User: The target is the bacterial HipA N-terminal subdomain 1 domain-containing protein, possibly just one domain of it: MGRIANVYYQGRLAGELEEVSNVEYTFAYSESYLIDGVPISFLLPLRQEPYTSEELLPFFDNLVSEGWLQKMQSQYQNIDEHDRFGLLVSNGKDLVGAVTVEPREAEDGTEE
The starting binder is a nanobody: QVQLVETGGGLVQAGGSLRLSCAASGNISSILEMGWFRQAPGKQRELVAAILTNGSTAYADSVKGRFTISRDNTKGSVYLQMNSLKPEDTAVYYCAAKVLEGRSITTDYWGRGTQVTVSS

Backbone model:
Amino acid sequence: MGRIANVYYQGRLAGELEEVSNVEYTFAYSESYLIDGVPISFLLPLRQEPYTSEELLPFFDNLVSEGWLQKMQSQYQNIDEHDRFGLLVSNGKDLVGAVTVEPREAEDGTEE
Amino acid sequence: QVQLVETGGGLVQAGGSLRLSCAASGNISSILEMGWFRQAPGKQRELVAAILTNGSTAYADSVKGRFTISRDNTKGSVYLQMNSLKPEDTAVYYCAAKVLEGRSITTDYWGRGTQVTVSS
Repeated sequence: MGRIANVYYQGRLAGELEEVSNVEYTFAYSESYLIDGVPISFLLPLRQEPYTSEELLPFFDNLVSEGWLQKMQSQYQNIDEHDRFGLLVSNGKDLVGAVTVEPREAEDGTEE
Repeated sequence: QVQLVETGGGLVQAGGSLRLSCAASGNISSILEMGWFRQAPGKQRELVAAILTNGSTAYADSVKGRFTISRDNTKGSVYLQMNSLKPEDTAVYYCAAKVLEGRSITTDYWGRGTQVTVSS
């Protein structure tokens, strides 16, 4: 079962980021956000269809950039540097810019 | 604060090329993203191309393969090379920046726009 995170823009829930597998990542704006929200990035215009990528989507990967994680990496030595999703979520309230990310437990069908 | 000034617009024949430039001044070290948007008469403003600090780019489907965004980090400048221009590319082109203005606050800044007209 993959990992899911809620994505907030300036404190408002904007959408959902999911690691479906280690080669499939998606981001989708929430339906309520599409009505009157501001795109969280110029790279992610508002649309109903999810964005899909084989790696962590470029906007989110940029938030994990080495310049901002240097101090955080020393505090999270046991986090694999290649686990970009994990690095993002572990620092989700301290990201540069107006975006924050919070982990979410998978809710449908996976009650283990 | 950041100020954005576009140059390079004008009238060009279909099939031609133009290069737009956007010069940023002010707090350019706080710029997180830059991009080009356009608005044709009677249409909504749409993304043309954008670029992040790590060099990642995105393009509207209608311009892929014809337009190239680039930037000069040292000057706070962003450029749009427009090749194989078509009449439907006619619009006012705006430079935009997302700028970090607090720990969790970003503000979008816009240039005044530059007219691009592609005649058939």
Where do they meet?

Reply: The site spans the target's loop from Val38 to Pro45, a helical stretch from Pro58 to Asn62 with Glu66 nearby, Tyr9 and Gln10, and a loop around Gly97. The nanobody approaches with its three CDR loops and some framework. Both chains are numbered sequentially, without an antibody numbering scheme. All structures and binding effects here are computed, not measured. Each mutant is built on and compared with the reference, the best design so far.

User: What does K98R do in the binder's CDR3?

Reply: The modelled interface improves, and this mutant becomes the reference. Lys98 rests against the target's Ser41 and Phe42. Arginine keeps the Phe42 contact and hydrogen-bonds to the target backbone at Pro39 and Ile40. The charge is the same, so the benefit probably comes from the guanidinium group, which can donate hydrogen bonds in several directions.

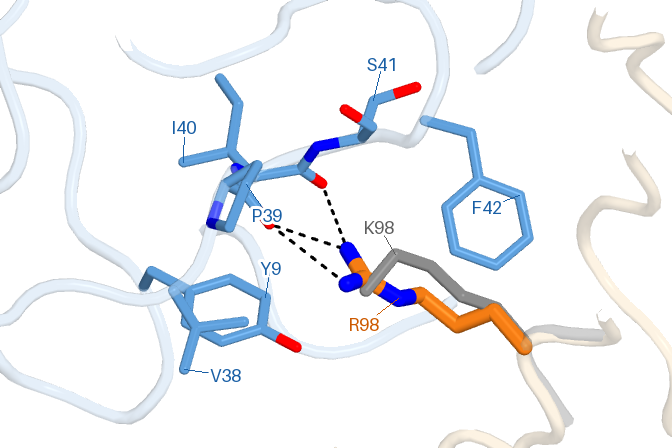
K98R beside target Pro39, Ile40, Ser41 and Phe42, with the old side chain gray, the new one orange and target residues blue. In every panel, a dashed line is a polar contact in that particular model; the discussion ignores those that don't recur across predictions.

User: What about S104N, T106V and D108S, all in CDR3?

Reply: Predicted binding is reduced. Asn104 gains contact with the target's Ala98, but Ser108 loses the aspartate's contact with target Phe42. Val106 lies against target Gly97 without threonine's hydrogen bonds to Tyr9 and Gln10. The binder's Arg98 also trades target Pro39 for Tyr9. The losses seem to outweigh the new packing.

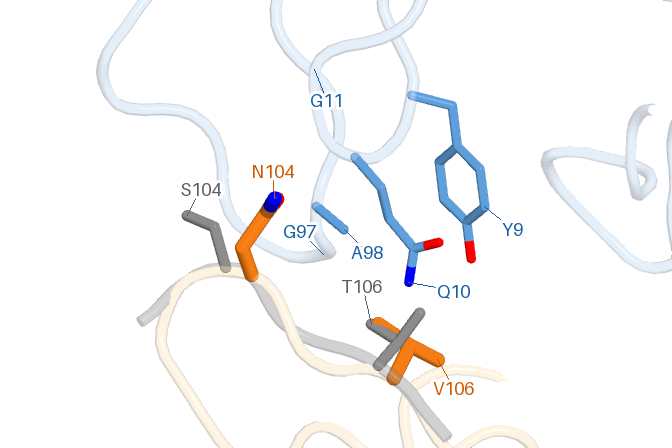
T106V and S104N near target Tyr9, Gln10, Gly97 and Ala98.

User: And E33P in CDR1, with T53I in CDR2 and D108F?

Reply: The predicted effect is strongly negative, and no reliable binding arrangement emerges. In the reference, Glu33 hydrogen-bonds to the target's Ser41 and the backbone of Phe42, which proline's side chain cannot do. That is a plausible cause, though the other replacements also put hydrophobic groups in polar positions.

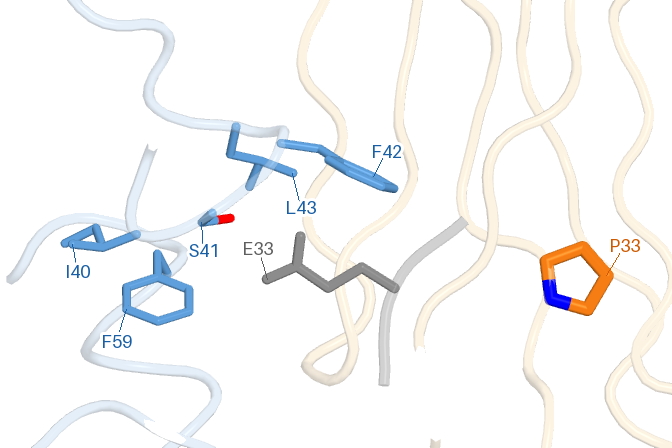
E33P laid onto the reference pose, near target Ser41, Phe42 and Leu43.

User: How do L52F and N54D in CDR2 fare with S104G?

Reply: The modelled interface deteriorates sharply. Leu52 touches both Leu43 and Asn62 of the target, whereas phenylalanine keeps only Leu43. Asp54 only grazes target Asn62, losing the asparagine's hydrogen bond, and position 104 stays marginal. The larger ring may push CDR2 away from the helix.

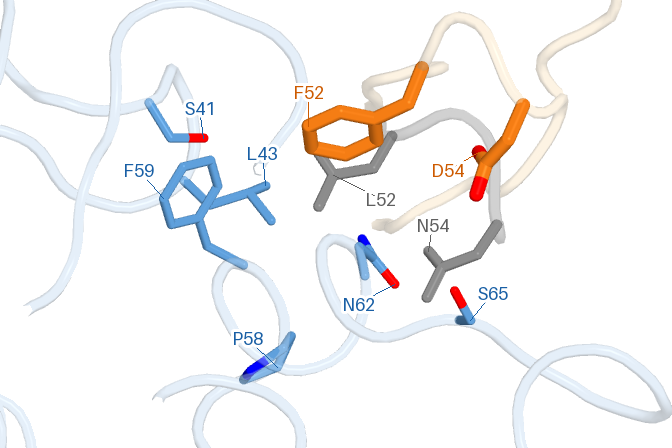
L52F and N54D near target Leu43, Pro58 and Asn62.

User: What happens with G35L, A58G and S104D?

Reply: Predicted binding is greatly reduced, with no dependable placement of the nanobody. The binder's Gly35 sits at the edge of target Phe42, where leucine may not fit, and A58G removes a methyl group that contacts target Leu43. Ser104 has little contact to lose. The individual effects cannot be separated.

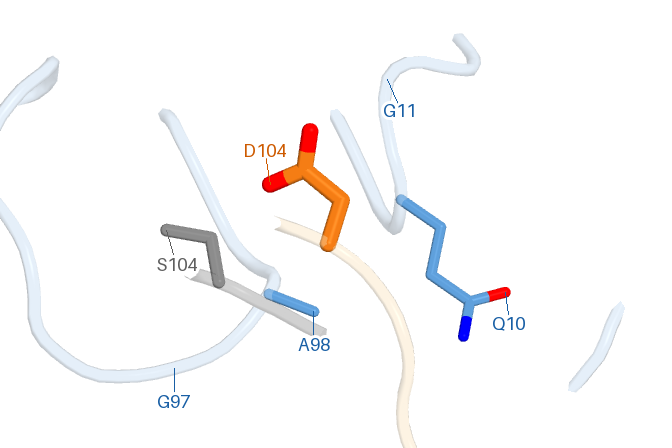
S104D with target Gln10, Gly97 and Ala98.

User: Suppose CDR3 takes L100N, T106R and D108E.

Reply: The effect is predicted to be strongly negative. Asn100 adds contact with target Val96 and a hydrogen bond to the Gly97 backbone. However, Arg106 finds no lasting partner in place of target Tyr9 and Gln10, and Glu108 hardly reaches target Phe42. A new hydrogen bond need not compensate for losses elsewhere.

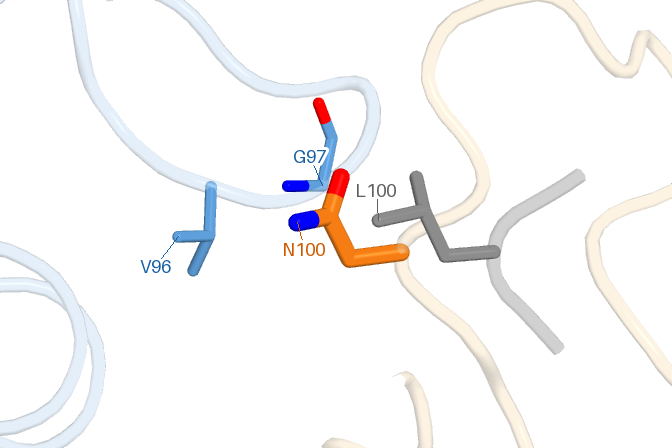
L100N beside target Val96 and Gly97.

User: What of L52F with A58N and R98L?

Reply: Predicted binding is much reduced, and the complex cannot be modelled with confidence. Leucine's side chain cannot make Arg98's hydrogen bonds to the target's Pro39 and Ile40. The other replacements enlarge binder residues that touch target Leu43, so crowding may contribute too.

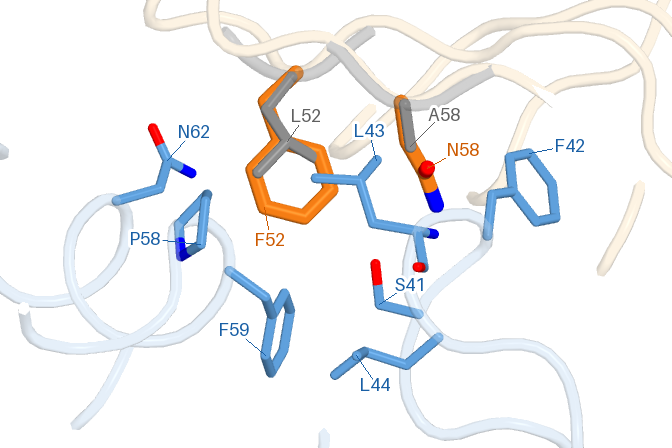
L52F and A58N laid onto the reference pose, near target Leu43, Pro58 and Asn62.

User: How does T57A in CDR2 combine with R98K and T106I?

Reply: The modelled interface deteriorates. Lys98 hydrogen-bonds to the target's Tyr9 and Pro39 but misses Ile40. Ile106 keeps the backbone bond to target Gln10, yet only presses against Tyr9, where threonine hydrogen-bonds. Ala57 gives up a faint contact, and the binder's Asp108 leaves target Phe42. The result fits the earlier preference for arginine over lysine.

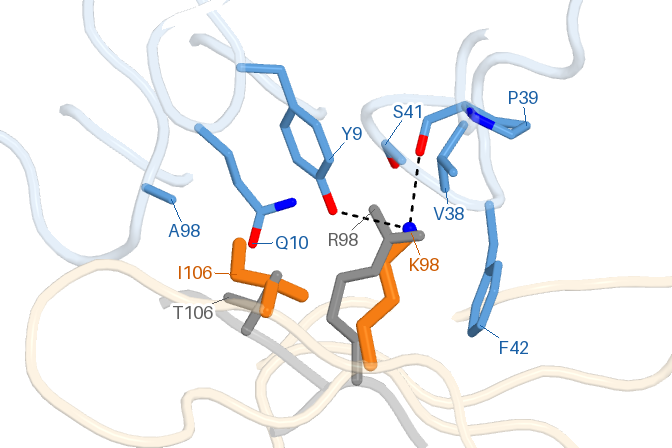
R98K and T106I near target Tyr9, Gln10, Pro39 and Phe42.

User: And M34V, L52T and R98M?

Reply: This has a large negative predicted effect, and the nanobody shifts position. Met98 lies along target Ile40 to Phe42 without arginine's hydrogen bonds. Thr52 exchanges target Leu43 for Pro58, the binder's Asn54 moves its hydrogen bond from target Asn62 to Asp61, and Val34 remains peripheral. Packing alone seems a poor substitute for arginine's anchoring.

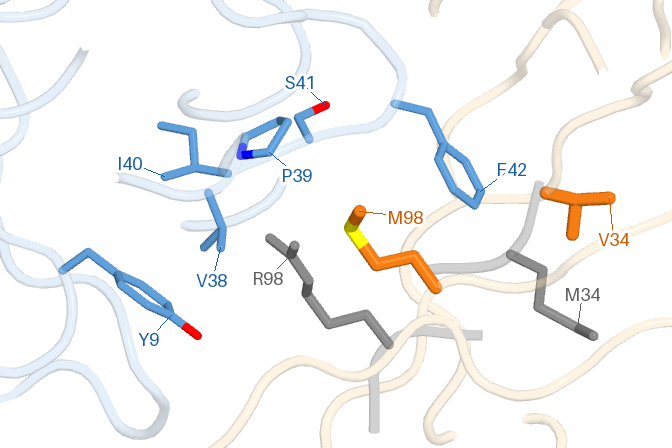
R98M and M34V near target Pro39, Ile40, Ser41 and Phe42.

User: What do L32D and E33R in CDR1 do alongside T106V?

Reply: Predicted binding is severely reduced, leaving no trustworthy model of the complex. E33R turns a hydrogen-bond acceptor facing target Ser41 and Phe42 into a bulky donor. L32D puts charge near the target's nonpolar Val96, and T106V removes the hydroxyl facing target Tyr9. Any of these could contribute.

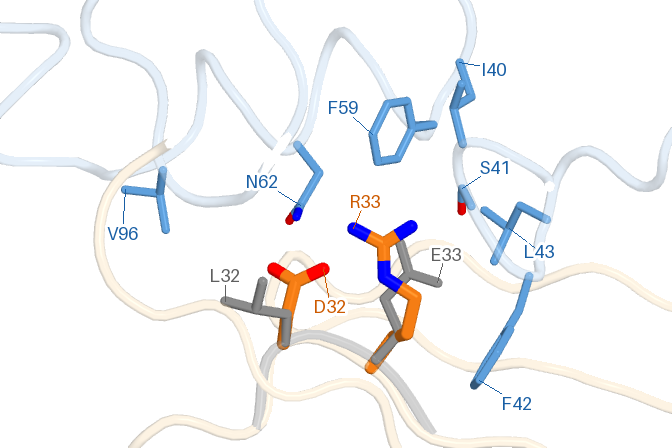
E33R and L32D laid onto the reference pose, near target Ser41, Phe42 and Val96.

User: Take T57A, R98L and T106G.

Reply: The modelled interface deteriorates badly, and the nanobody's placement becomes uncertain. Thr57 only brushes target Leu43. The likelier problem is that CDR3 loses polar side chains both at the target's Pro39 and Ile40 and at its Tyr9.

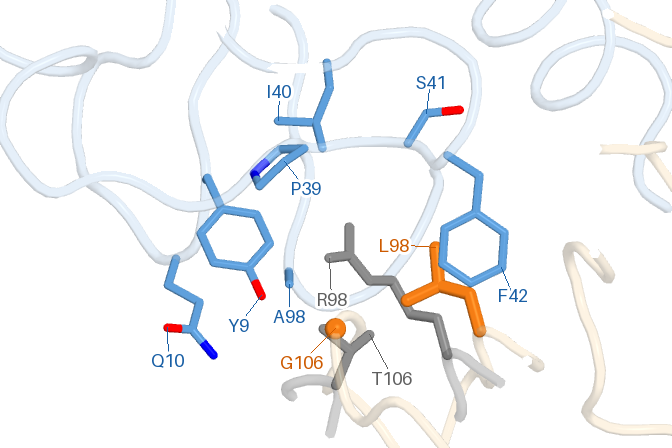
R98L and T106G with target Tyr9, Gln10, Pro39 and Ile40.

User: What about N54D, T57A and T106D?

Reply: Predicted binding is improved, so all three replacements enter the reference. Asp106 keeps the hydrogen bonds to target Tyr9 and Gln10, settles against Gly97 and Ala98, and adds a bond to the Ala98 backbone. The binder's Arg98 now bonds to Tyr9 too. Asp54 retains target Asn62 despite the like charge of nearby Asp61, and Ala57 makes no regular contact. Asp106, a short hydrogen-bond acceptor, is the likeliest contributor, but no mutant isolates it.

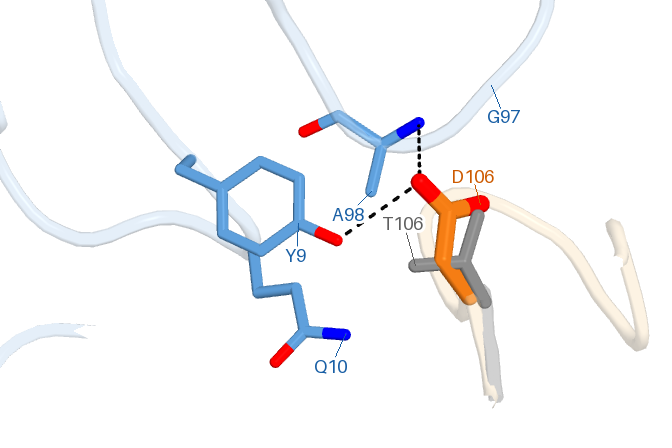
T106D among target Tyr9, Gln10, Gly97 and Ala98.

User: How do D54T, A97L and D108R compare?

Reply: The predicted effect is markedly negative. Arg108 leaves target Phe42 to contact Val38 and hydrogen-bond to Tyr9 and Pro39, while the binder's Arg98 loses its bonds to Tyr9, Pro39 and Ile40. The two arginines appear to compete for one spot. Thr54 also lacks the hydrogen bond to target Asn62, and Leu97 adds no real contact.

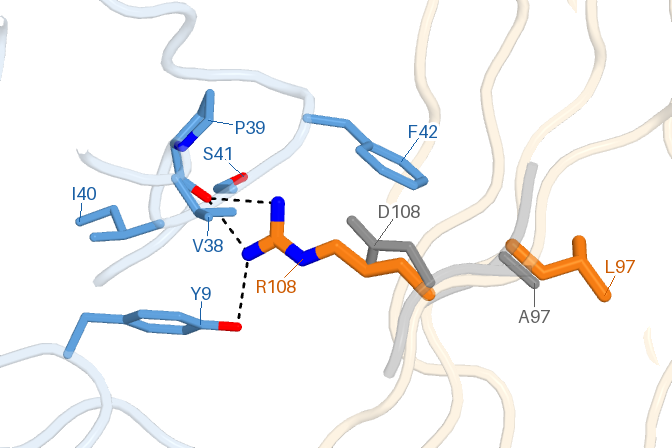
D108R and A97L near target Tyr9, Val38, Pro39 and Phe42.

User: And A96S, R98N and L100N in CDR3?

Reply: Predicted binding is heavily reduced, with no convincing docked structure. The binder's Ala96 and Leu100 make nonpolar contacts with target Phe42 and Gly97 respectively, and both become polar. Asparagine is probably too short to stand in for Arg98, though the blame may be shared.

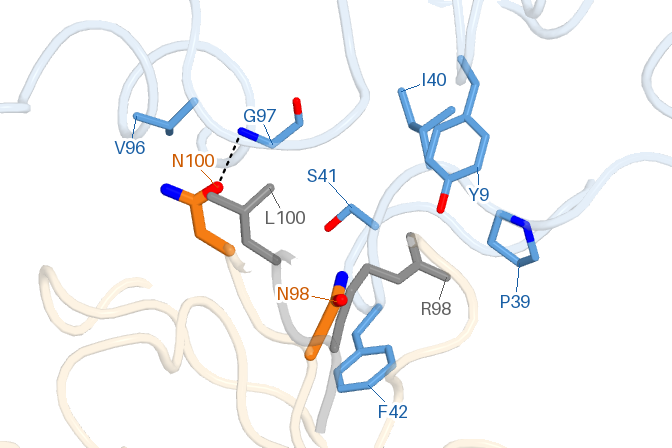
R98N and L100N with target Tyr9, Pro39, Phe42 and Gly97.

User: What comes of L52V, T53D and S104D?

Reply: Predicted binding is essentially unchanged, and the reference stays. Valine preserves leucine's contacts with target Leu43 and Asn62. Asp53 loses threonine's hydrogen bonds to target Asn62 and Glu66 and sits near Glu66's like charge, while the binder's Asp54 now bonds to Asn62 through its backbone. Asp104 remains at the fringe. The contacts do not explain why this costs so little.

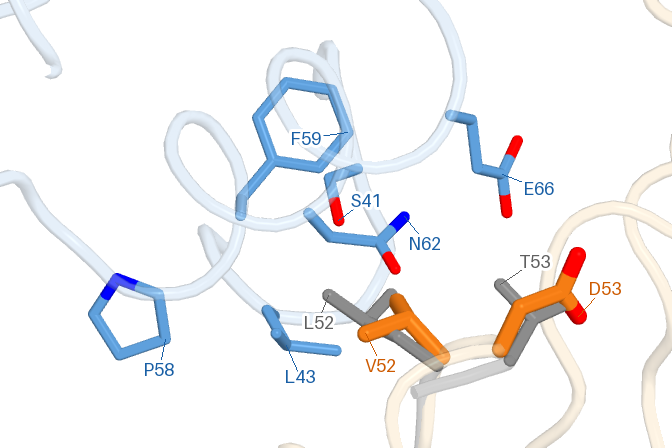
L52V and T53D near target Leu43, Asn62 and Glu66.

User: What does S56A do alone in CDR2?

Reply: The predicted effect is neutral, so it is not kept. Serine and alanine both just skim the target's Leu43 and Pro58, suggesting that the hydroxyl contributes little.

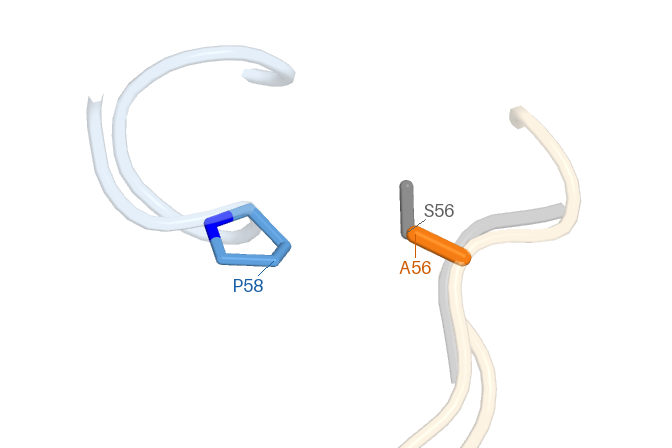
S56A beside target Pro58.

User: And T107Q alone in CDR3?

Reply: The modelled interface is about the same, and the reference stands. Neither threonine nor glutamine engages the target consistently, which probably explains the tolerance.

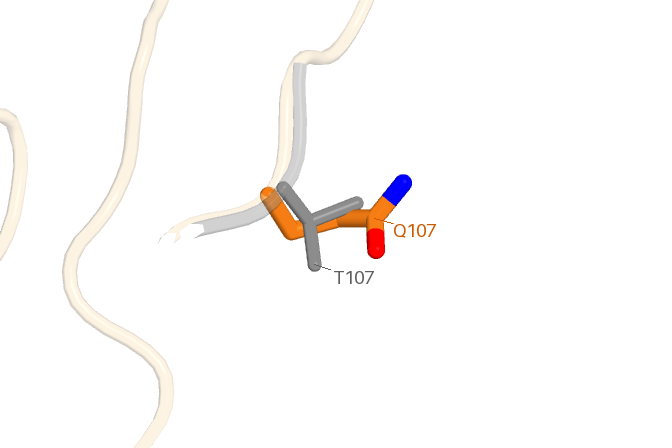
T107Q, with no target residue close enough to be drawn.

User: How about S56Y, L100A and T107Q together?

Reply: The modelled interface improves, and this mutant becomes the reference. Tyr56 lies against the target's Leu43 and Pro58, a nonpolar patch that serine scarcely reaches. Ala100 largely withdraws from target Gly97, which the binder's Leu32 now contacts, and Gln107 still has no steady partner. The aromatic ring is the most plausible source of the gain, although L100A may play a part.

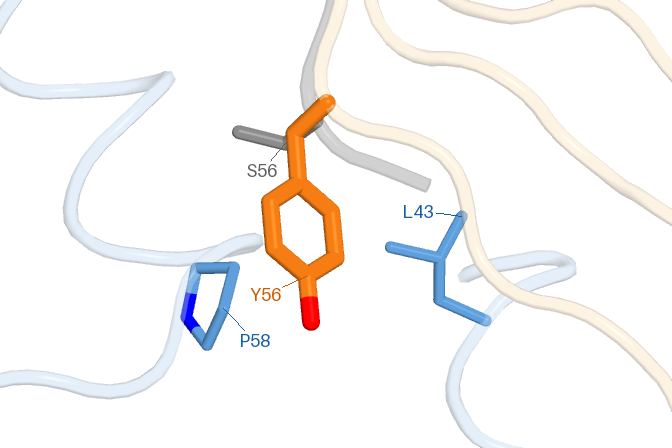
S56Y beside target Leu43 and Pro58.

User: Which design is best overall?

Reply: That last mutant, carrying N54D, S56Y, T57A, K98R, L100A, T106D and T107Q. Its interface is modelled with confidence, and its predicted binding is far better than the starting nanobody's.
Its sequence is: QVQLVETGGGLVQAGGSLRLSCAASGNISSILEMGWFRQAPGKQRELVAAILTDGYAAYADSVKGRFTISRDNTKGSVYLQMNSLKPEDTAVYYCAARVAEGRSIDQDYWGRGTQVTVSS

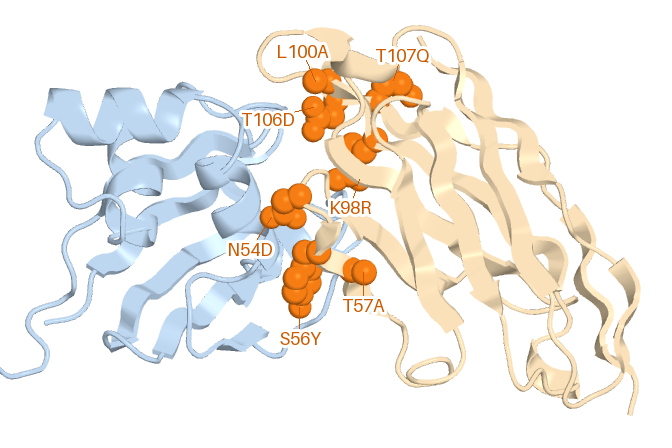
The final complex, with the target pale blue, the binder pale orange and side chains that differ from the start as orange spheres.

User: So what does this target want from a binder?

Reply: The predictions favor enclosing the target's Phe42 with binder Phe37, Leu47, Ala50, Ala96 and Asp108, and flanking it with hydrogen bonds. On the binder, that means Glu33 as an acceptor for target Ser41 and the Phe42 backbone, and Arg98 as a long donor for target Tyr9, Pro39 and Ile40. Arginine over lysine is the only gain traced to a single replacement.

They also favor a short acceptor such as aspartate at binder position 106, facing target Tyr9 and Ala98. In CDR2, they favor leucine or valine at 52, asparagine or aspartate at 54 for target Asn62, and tyrosine at 56 over target Leu43 and Pro58. Binder positions 104 and 107 appear tolerant.

The predictions disfavor losing Glu33 or Arg98, phenylalanine at 52, nonpolar residues or arginine at 106, and a competing arginine at 108. Most of these preferences are inferred from combined replacements, and whether any design really binds remains unknown.